Substitutions in a minibinder against ARL3

A phenylalanine on one of the target's strands offers its ring to the binder, beside a hydrophobic surface that stretches between two helices. The target is ADP-ribosylation factor-like protein 3 (ARL3), a small GTPase, and the binder has 66 residues. Every structure here is a computer model, and every binding outcome is a prediction drawn from such models, not a measurement.

Target sequence: MGLLSILRKLKSAPDQEVRILLLGLDNAGKTTLLKQLASEDISHITPTQGFNIKSVQSQGFKLNVWDIGGQRKIRPYWRNYFENTDVLIYVIDSADRKRFEETGQELAELLDEEKLSGVPVLIFANKQDLLTAAPASEIAEGLNLHTIRDRVWQIQSCSALTSEGVQDGMNWVCKNVNAKKK

Starting binder: GPPLEEFDQNDPEFRRLLREFYEAMLRGDQEEMLRILAQVSPIQAIFIILMSIFREEARQRRERQQ

The two are predicted to dock like this:
């Protein structure tokens, strides 16, 4: 069963949508896009400085983008956005080695969340166009990804500049969303 | 039979939609952005969103370095 076939079935079926939680994005690109697409309401656009979750919803999908502006503790309100998540996508800066250990700790804490139990996780090792970017194997070591045993996971090197890797990551998402729902 | 798992990012029509989405984002044309997302599958829409975010980050990073 192919990607298009699966997605067409999801789009046609009542009350089915692919729910994705997206984290780790650099504020610059995320802010520009979310300001244009934030169709939820004004209360999610104008809230307190620092932390926000914004949703992009269209036919057949809901993408929750987590904007953590320095806040570390997960509050009960935020867990409502974890509910029924089909896949986590965590984006990292492949050139920022000094944050790998911290990022790994943040990811491990997130994966301990009850509402995200067993949810597949895709890590995009982004910015591979930078000469200083670490290869995916070094990032997996730095984040301790091989200690993840309670769910499927994948790390995918990618670059927006070259377009490499993003489609491969999305193909992995489709394969694992379908496996979970079988 | 035809492949069941086709999502070809190099398809000319898809590449046009991706380019048009990114350009609409830069000019603040929300109506066009939503119209484009409604024309593609959900996974293609998420790909377009991710690629646009990544491209805009790279563009802004490059401008800060000039």
């Amino acid at each position: 069963m192919g990607l298009l076939s699966i997605l067409r079935k999801l789009k046609s079926a009542p009350d089915q949508e692919v729910r994705i939680l997206l984290l780790g994005l650099d504020n610059a690109g995320k802010t520009t896009l979310l300001k244009q697409l934030a169709s939820e309401d004004i209360s999610h656009i104008t809230p307190t400085q620092g932390f926000n979750i914004k949703s992009v919803q269209s036919q057949g999908f809901k993408l929750n983008v987590w904007d953590i502006g320095g806040q570390r503790k997960i509050r009960p309100y935020w867990r409502n956005y974890f509910e029924n998540t089909d896949v986590l996508i965590y984006v990292i800066d492949s050139a920022d080695r000094k944050r790998f250990e911290e990022t790994g700790q943040e990811l491990a804490e997130l994966l301990d969340e009850e509402k995200l139990s067993g949810v597949p996780v895709l890590i995009f090792a982004n910015k591979q166009d930078l000469l200083t970017a670490a290869p995916a194997s070094e990032i997996a070591e730095g984040l301790n990804l091989h200690t993840i045993r309670d769910r499927v996971w994948q790390i995918q090197s990618c670059s927006a500049l070259t377009s490499e890797g993003v489609q491969d990551g999305m193909n992995w998402v489709c394969k694992n969303v379908n496996a979970k729902k079988k | 039979g035809p492949p069941l798992e086709e999502f070809d990012q190099n398809d000319p029509e898809f590449r046009r939609l991706l380019r048009e989405f990114y350009e609409a984002m830069l000019r603040g044309d929300q109506e066009e952005m939503l119209r484009i997302l409604a024309q593609v599958s959900p996974i293609q829409a998420i790909f377009i969103i991710l690629m646009s975010i990544f491209r805009e980050e790279a563009r802004q990073r490059r401008e800060r370095q000039q």

That phenylalanine is F61. The binder's third helix runs past it, across the target's I20, L22, V166 and M170, while the first two helices meet the target's L33, Q36 and L37. Each trial alters the current lead, the best design so far, and is compared with it. All substitutions are in the binder.

Trial 1 is Q30L+R61Q. In the second helix, Q30 hydrogen-bonds to the backbone of the target's Q36; in the third, R61 touches the target's L130, near the like-charged K127. Predicted binding is weaker. L30 rests on the target's L37 and E40, and Q61 hydrogen-bonds to K127. Leucine cannot make the side-chain hydrogen bond that Q30 did, which may be the cost, but neither substitution is tested alone.

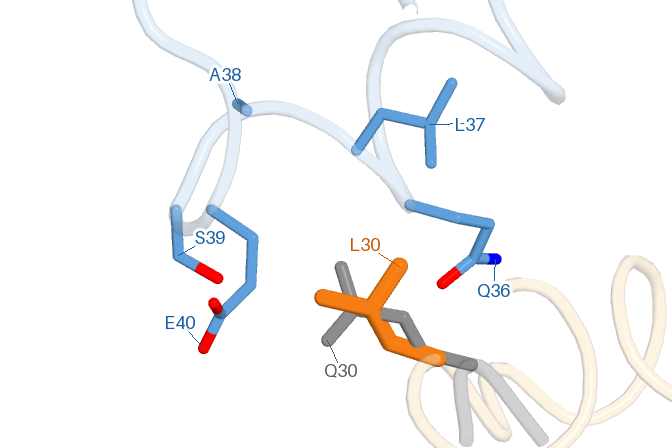
Q30L beside the target's Q36, L37 and E40, with the old side chain gray, the new one orange and the target's residues blue. Each close-up shows one of several predicted models, with close polar atoms joined by dashes; only those that persist from model to model count as bonds in the text.

Trial 2 makes Q9E in the N-terminal loop, where Q9 hydrogen-bonds to the target's Q167 through both backbone and side chain. Predicted binding is essentially unchanged, so the starting design remains the current lead. E9 keeps the backbone bond and the packing, suggesting that the side-chain bond adds little here.

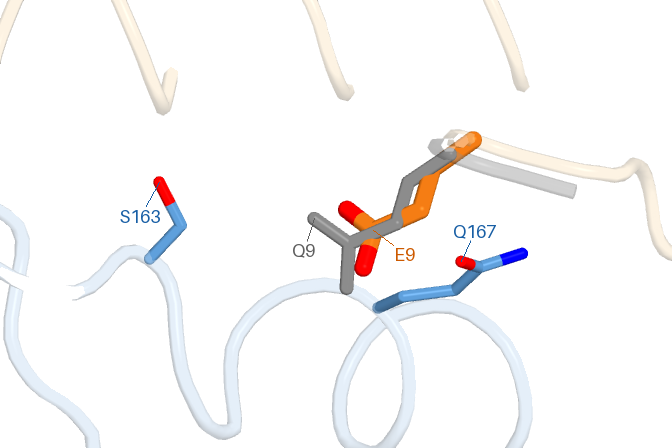
Q9E with the target's S163 and Q167.

Trial 3 tries F54L in the third helix, where the ring sits against the target's V91, N126, A160 and V166. Predicted affinity stays about level, and the substitution is not kept. L54 reaches only A160, while the binder's R55 gains a hydrogen bond to the target's S163. A smaller hydrophobic side chain apparently suffices.

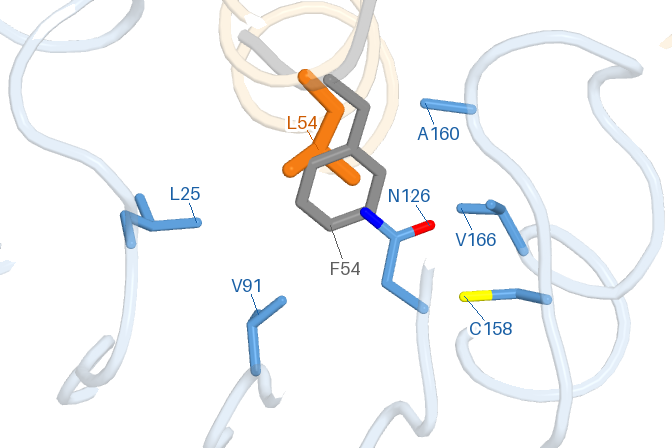
F54L among the target's V91, N126, A160 and V166.

Trial 4 puts F54N at the same position, again removing the ring from the target's V91 and its neighbors. Predicted binding is much weaker. The model cannot place the binder reliably, so there are no new contacts to read. Since leucine is tolerated, the likely problem is burying a polar amide in a largely nonpolar pocket.

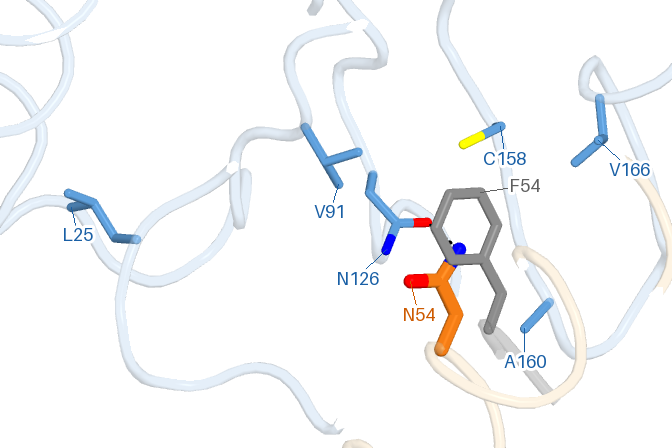
F54N with the target's L25, V91, A160 and V166.

In trial 5, Q60R replaces a glutamine that leans on the target's A28, late in the third helix. There is no real change in predicted binding. R60 only grazes the target's G29, so this peripheral position seems to contribute little with either residue.

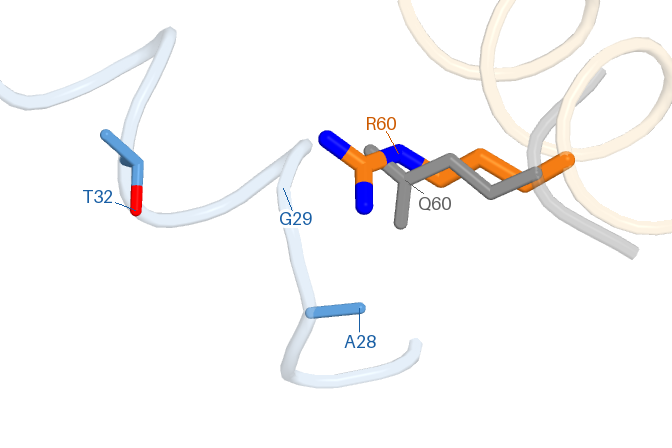
Q60R near the target's A28, G29 and T32.

Trial 6 introduces P3T near the N-terminus, where the proline has no lasting contact with the target. Predicted binding is improved, and this design becomes the current lead. T3 makes no lasting contact either, but the binder's P2 now lies on the target's V18 and forms a backbone hydrogen bond to N178. The binder's L50 also gains the target's M170. Proline restricts the backbone, so replacing it may let the loop settle onto the target.

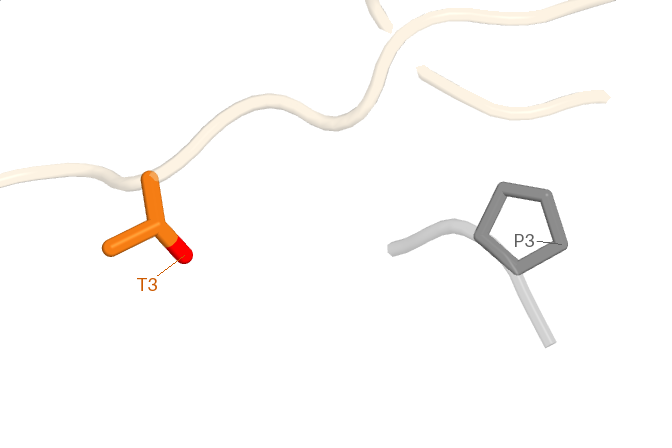
P3T, with the old binder laid onto the new pose and no target residue close enough to draw.

Trial 7 tests P2E, changing the proline that now touches the target's V18 and bonds to N178. Predicted affinity decreases sharply. E2 merely brushes the target's V177 and N178, and both earlier interactions are gone. A carboxylate is probably a poor partner for the valine, and the target's nearby E17 and D86 may repel it.

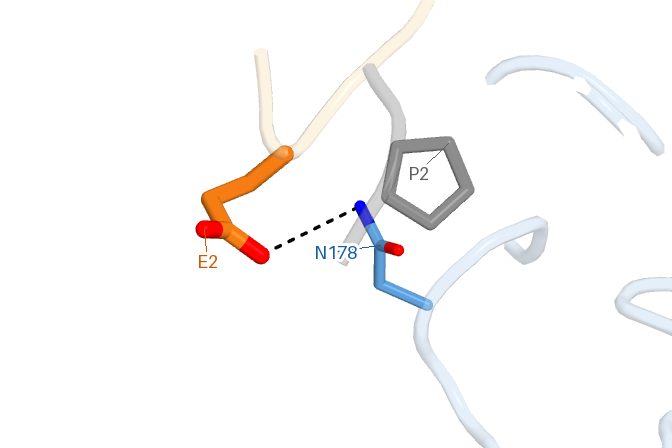
P2E near the target's N178, with the old binder laid onto the new pose.

Trial 8 combines L4I+E6F in the same loop. In the current lead, L4 nestles against the target's V18, C174 and V177, and E6 lies along N171 and C174. The pair greatly reduces predicted binding. I4 loses V18, F6 loses C174, and the third helix gives up contacts with the target's V173 and M170. The loop seems sensitive to side-chain shape, though the two effects cannot be separated.

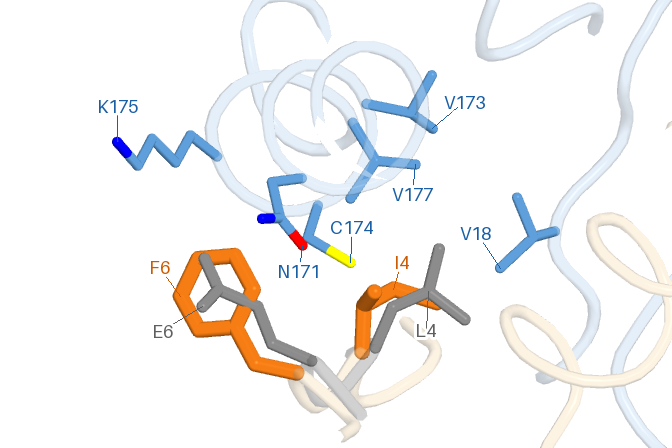
L4I+E6F with the target's V18, N171, C174 and V177.

Trial 9 brings P2Y to the proline beside the target's V18 and N178. Predicted binding holds steady, and proline stays. Y2 preserves both interactions and also touches the target's Q16. Unlike glutamate, tyrosine is uncharged and has a broad nonpolar face, which plausibly lets it stand in for proline.

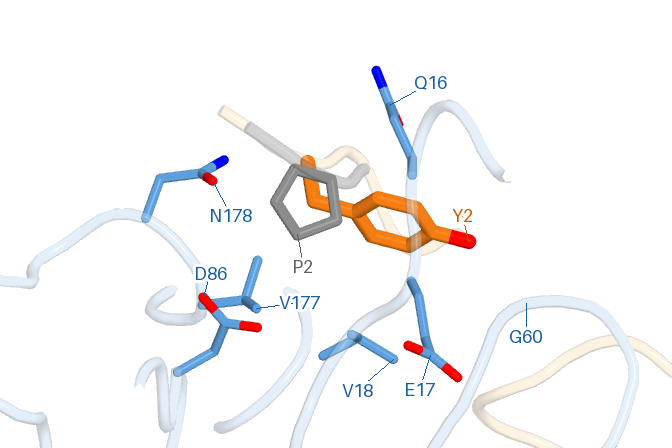
P2Y among the target's Q16, V18 and N178.

Trial 10 makes L50F in the middle of the third helix, where leucine meets the target's L22 and M170. Predicted affinity decreases. F50 keeps both partners and adds the target's I89 and F124, so the contacts alone do not explain the loss. The rigid ring may be too bulky for this space.

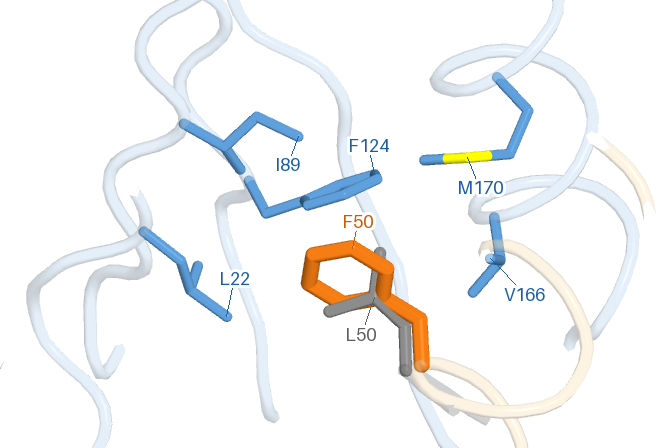
L50F against the target's L22, I89, F124 and M170.

Trial 11, I48M, changes a third-helix residue with no persistent target contact. Predicted binding is unchanged. M48 stays clear of the target too, so the interface probably has little chance to sense the difference.

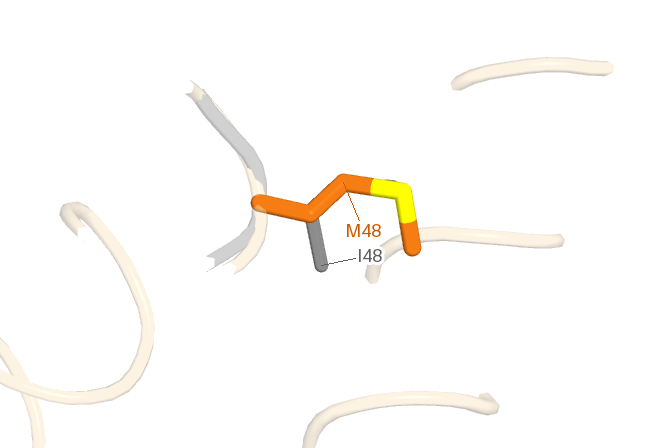
I48M, with no target residue near enough to draw.

Trial 12 places A38S in the second helix, where alanine only skims the target's S58. The predicted affinity is much the same. Serine makes equally faint contact, and its hydroxyl finds no partner on the target.

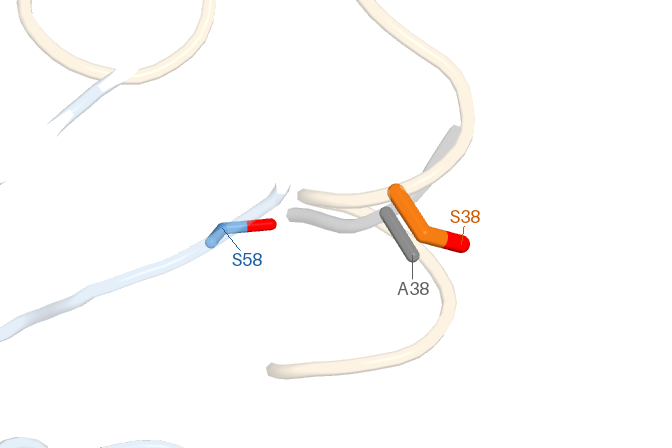
A38S beside the target's S58.

Trial 13 pairs P2Y+G28N. P2 holds the target's V18 and N178, while G28, in the loop between the first two helices, scarcely reaches the target's Q36. Predicted binding is again about the same, and neither substitution is kept. N28 remains marginal. Y2 spreads over the target's Q16, E17, V18, D86 and V177, adding hydrogen bonds to D86 and the E17 backbone. Extra contacts need not bring a gain, perhaps because exposed polar groups bond just as well to water.

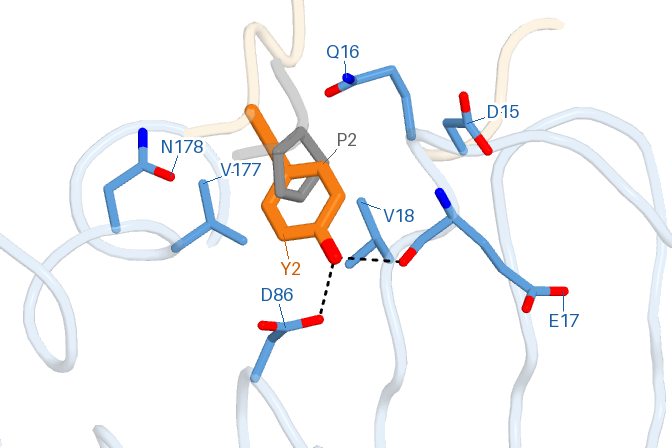
P2Y with the target's Q16, E17, V18, D86, V177 and N178.

Trial 14 applies E5L+F7Y to the N-terminal loop. E5 hardly touches the target's C174, and the backbone of F7 hydrogen-bonds to the target's Q167. Predicted binding is far weaker. The pose shifts: L5 takes up the target's Q167, M170 and N171, and Y7 is left grazing the target's L3. The binder's P2 and L4 both leave V18, and P2 loses its bond to N178. Together, the substitutions appear to trade the loop's anchors for a poorer arrangement.

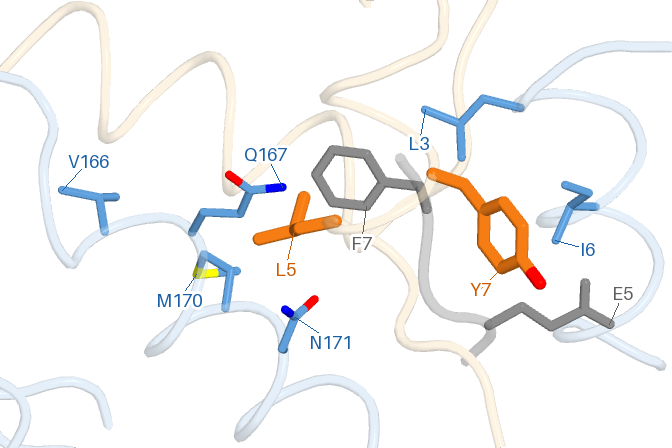
E5L+F7Y with the target's L3, Q167, M170 and N171, the old binder laid onto the new pose.

Trial 15 joins F47Y+F54L in the third helix. F47 covers the target's V166, Q167 and M170, and F54 occupies the pocket lined by V91, N126, A160 and V166. Predicted affinity increases, and both substitutions pass into the current lead. Y47 retains V166 and M170, and L54 touches V91 and A160. The binder's Q9 gains hydrogen bonds to the target's backbone at S163 and Q167, while L50 exchanges the target's M170 for F124. The helix and loop may be seated better. F54L alone was neutral in the starting design, which hints at a role for tyrosine, but F47Y is never tested separately.

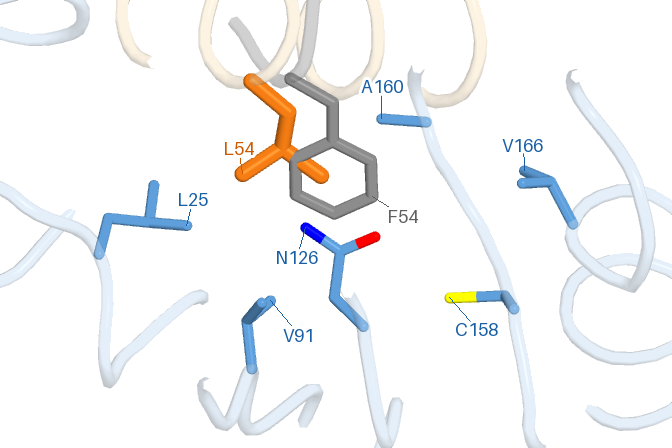
F54L among the target's L25, V91, A160 and V166.

Trial 16 makes E6N, shortening the loop side chain that lies along the target's N171 and C174. Predicted binding is reduced. N6 keeps only C174, and the binder's Q9 loses its bond to the backbone of the target's Q167. Glutamate's reach or charge may help hold the loop in place.

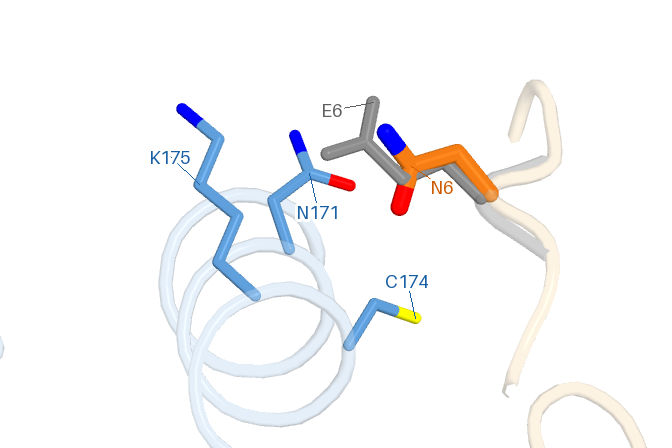
E6N near the target's N171, C174 and K175.

Trial 17 combines P2R+L4F. Both old residues touch the target's V18, with P2 also bonded to N178 and L4 against C174 and V177. The result is weaker predicted binding. R2 loses its predecessor's contacts and just brushes the target's L10, while F4 lies against V18, I20, V173 and C174. The lost anchor at position 2 is a plausible cause, although the larger ring could also contribute.

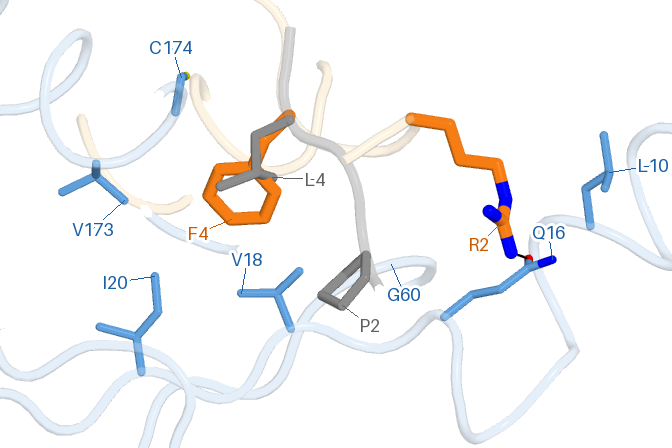
P2R+L4F with the target's L10, V18, I20, V173 and C174.

Trial 18 tries I53S in the third helix, where isoleucine presses against the target's L25, K30 and L33. Predicted binding is reduced substantially. S53 still touches L33 and hydrogen-bonds to the K30 backbone, but loses L25, and the binder's Q9 and A58 also lose interactions. A hydrogen bond probably cannot repay the loss of so much hydrophobic packing.

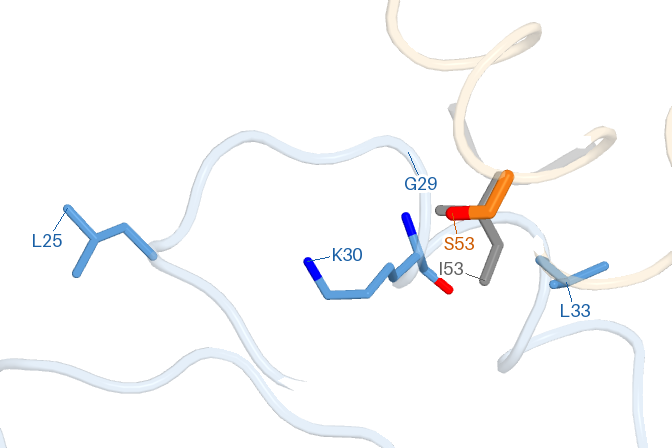
I53S against the target's L25, K30 and L33.

The best design overall comes from trial 15 and carries P3T+F47Y+F54L. Its modeled interface is confident, and its predicted binding is much stronger than that of the starting binder.

Final binder: GPTLEEFDQNDPEFRRLLREFYEAMLRGDQEEMLRILAQVSPIQAIYIILMSILREEARQRRERQQ

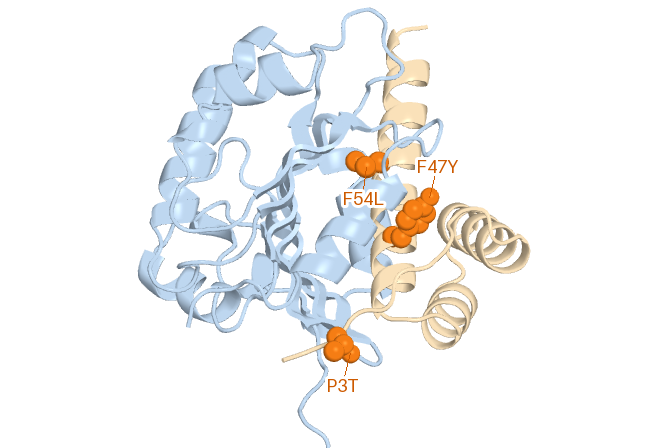
The whole final complex, with the target pale blue, the binder pale orange and the side chains that differ from the start as orange spheres.

For this target, the predictions favor a hydrophobic helix face with well-fitted side chains. Binder position 53 prefers isoleucine to serine against the target's L25 and L33, and position 50 prefers leucine to phenylalanine over L22. Position 54 accepts leucine or phenylalanine near the target's V91 and A160, with the best design pairing L54 with Y47 over V166 and M170. The binder's P42, A45 and I49 surround the target's F61, and I43 and I46 extend the nonpolar face, though none of these is varied.

The predictions also favor an N-terminal loop that lies against the target: proline or tyrosine at position 2 for V18 and N178, threonine in place of proline at 3, and L4 and E6 retained beside C174. The backbones of the binder's F7 and Q9 bond to the target's Q167. They disfavor small polar residues at 53 or 54, glutamate at 2, and changes that pull the loop from its anchors, while the substitutions tried at 38, 48 and 60 make little predicted difference.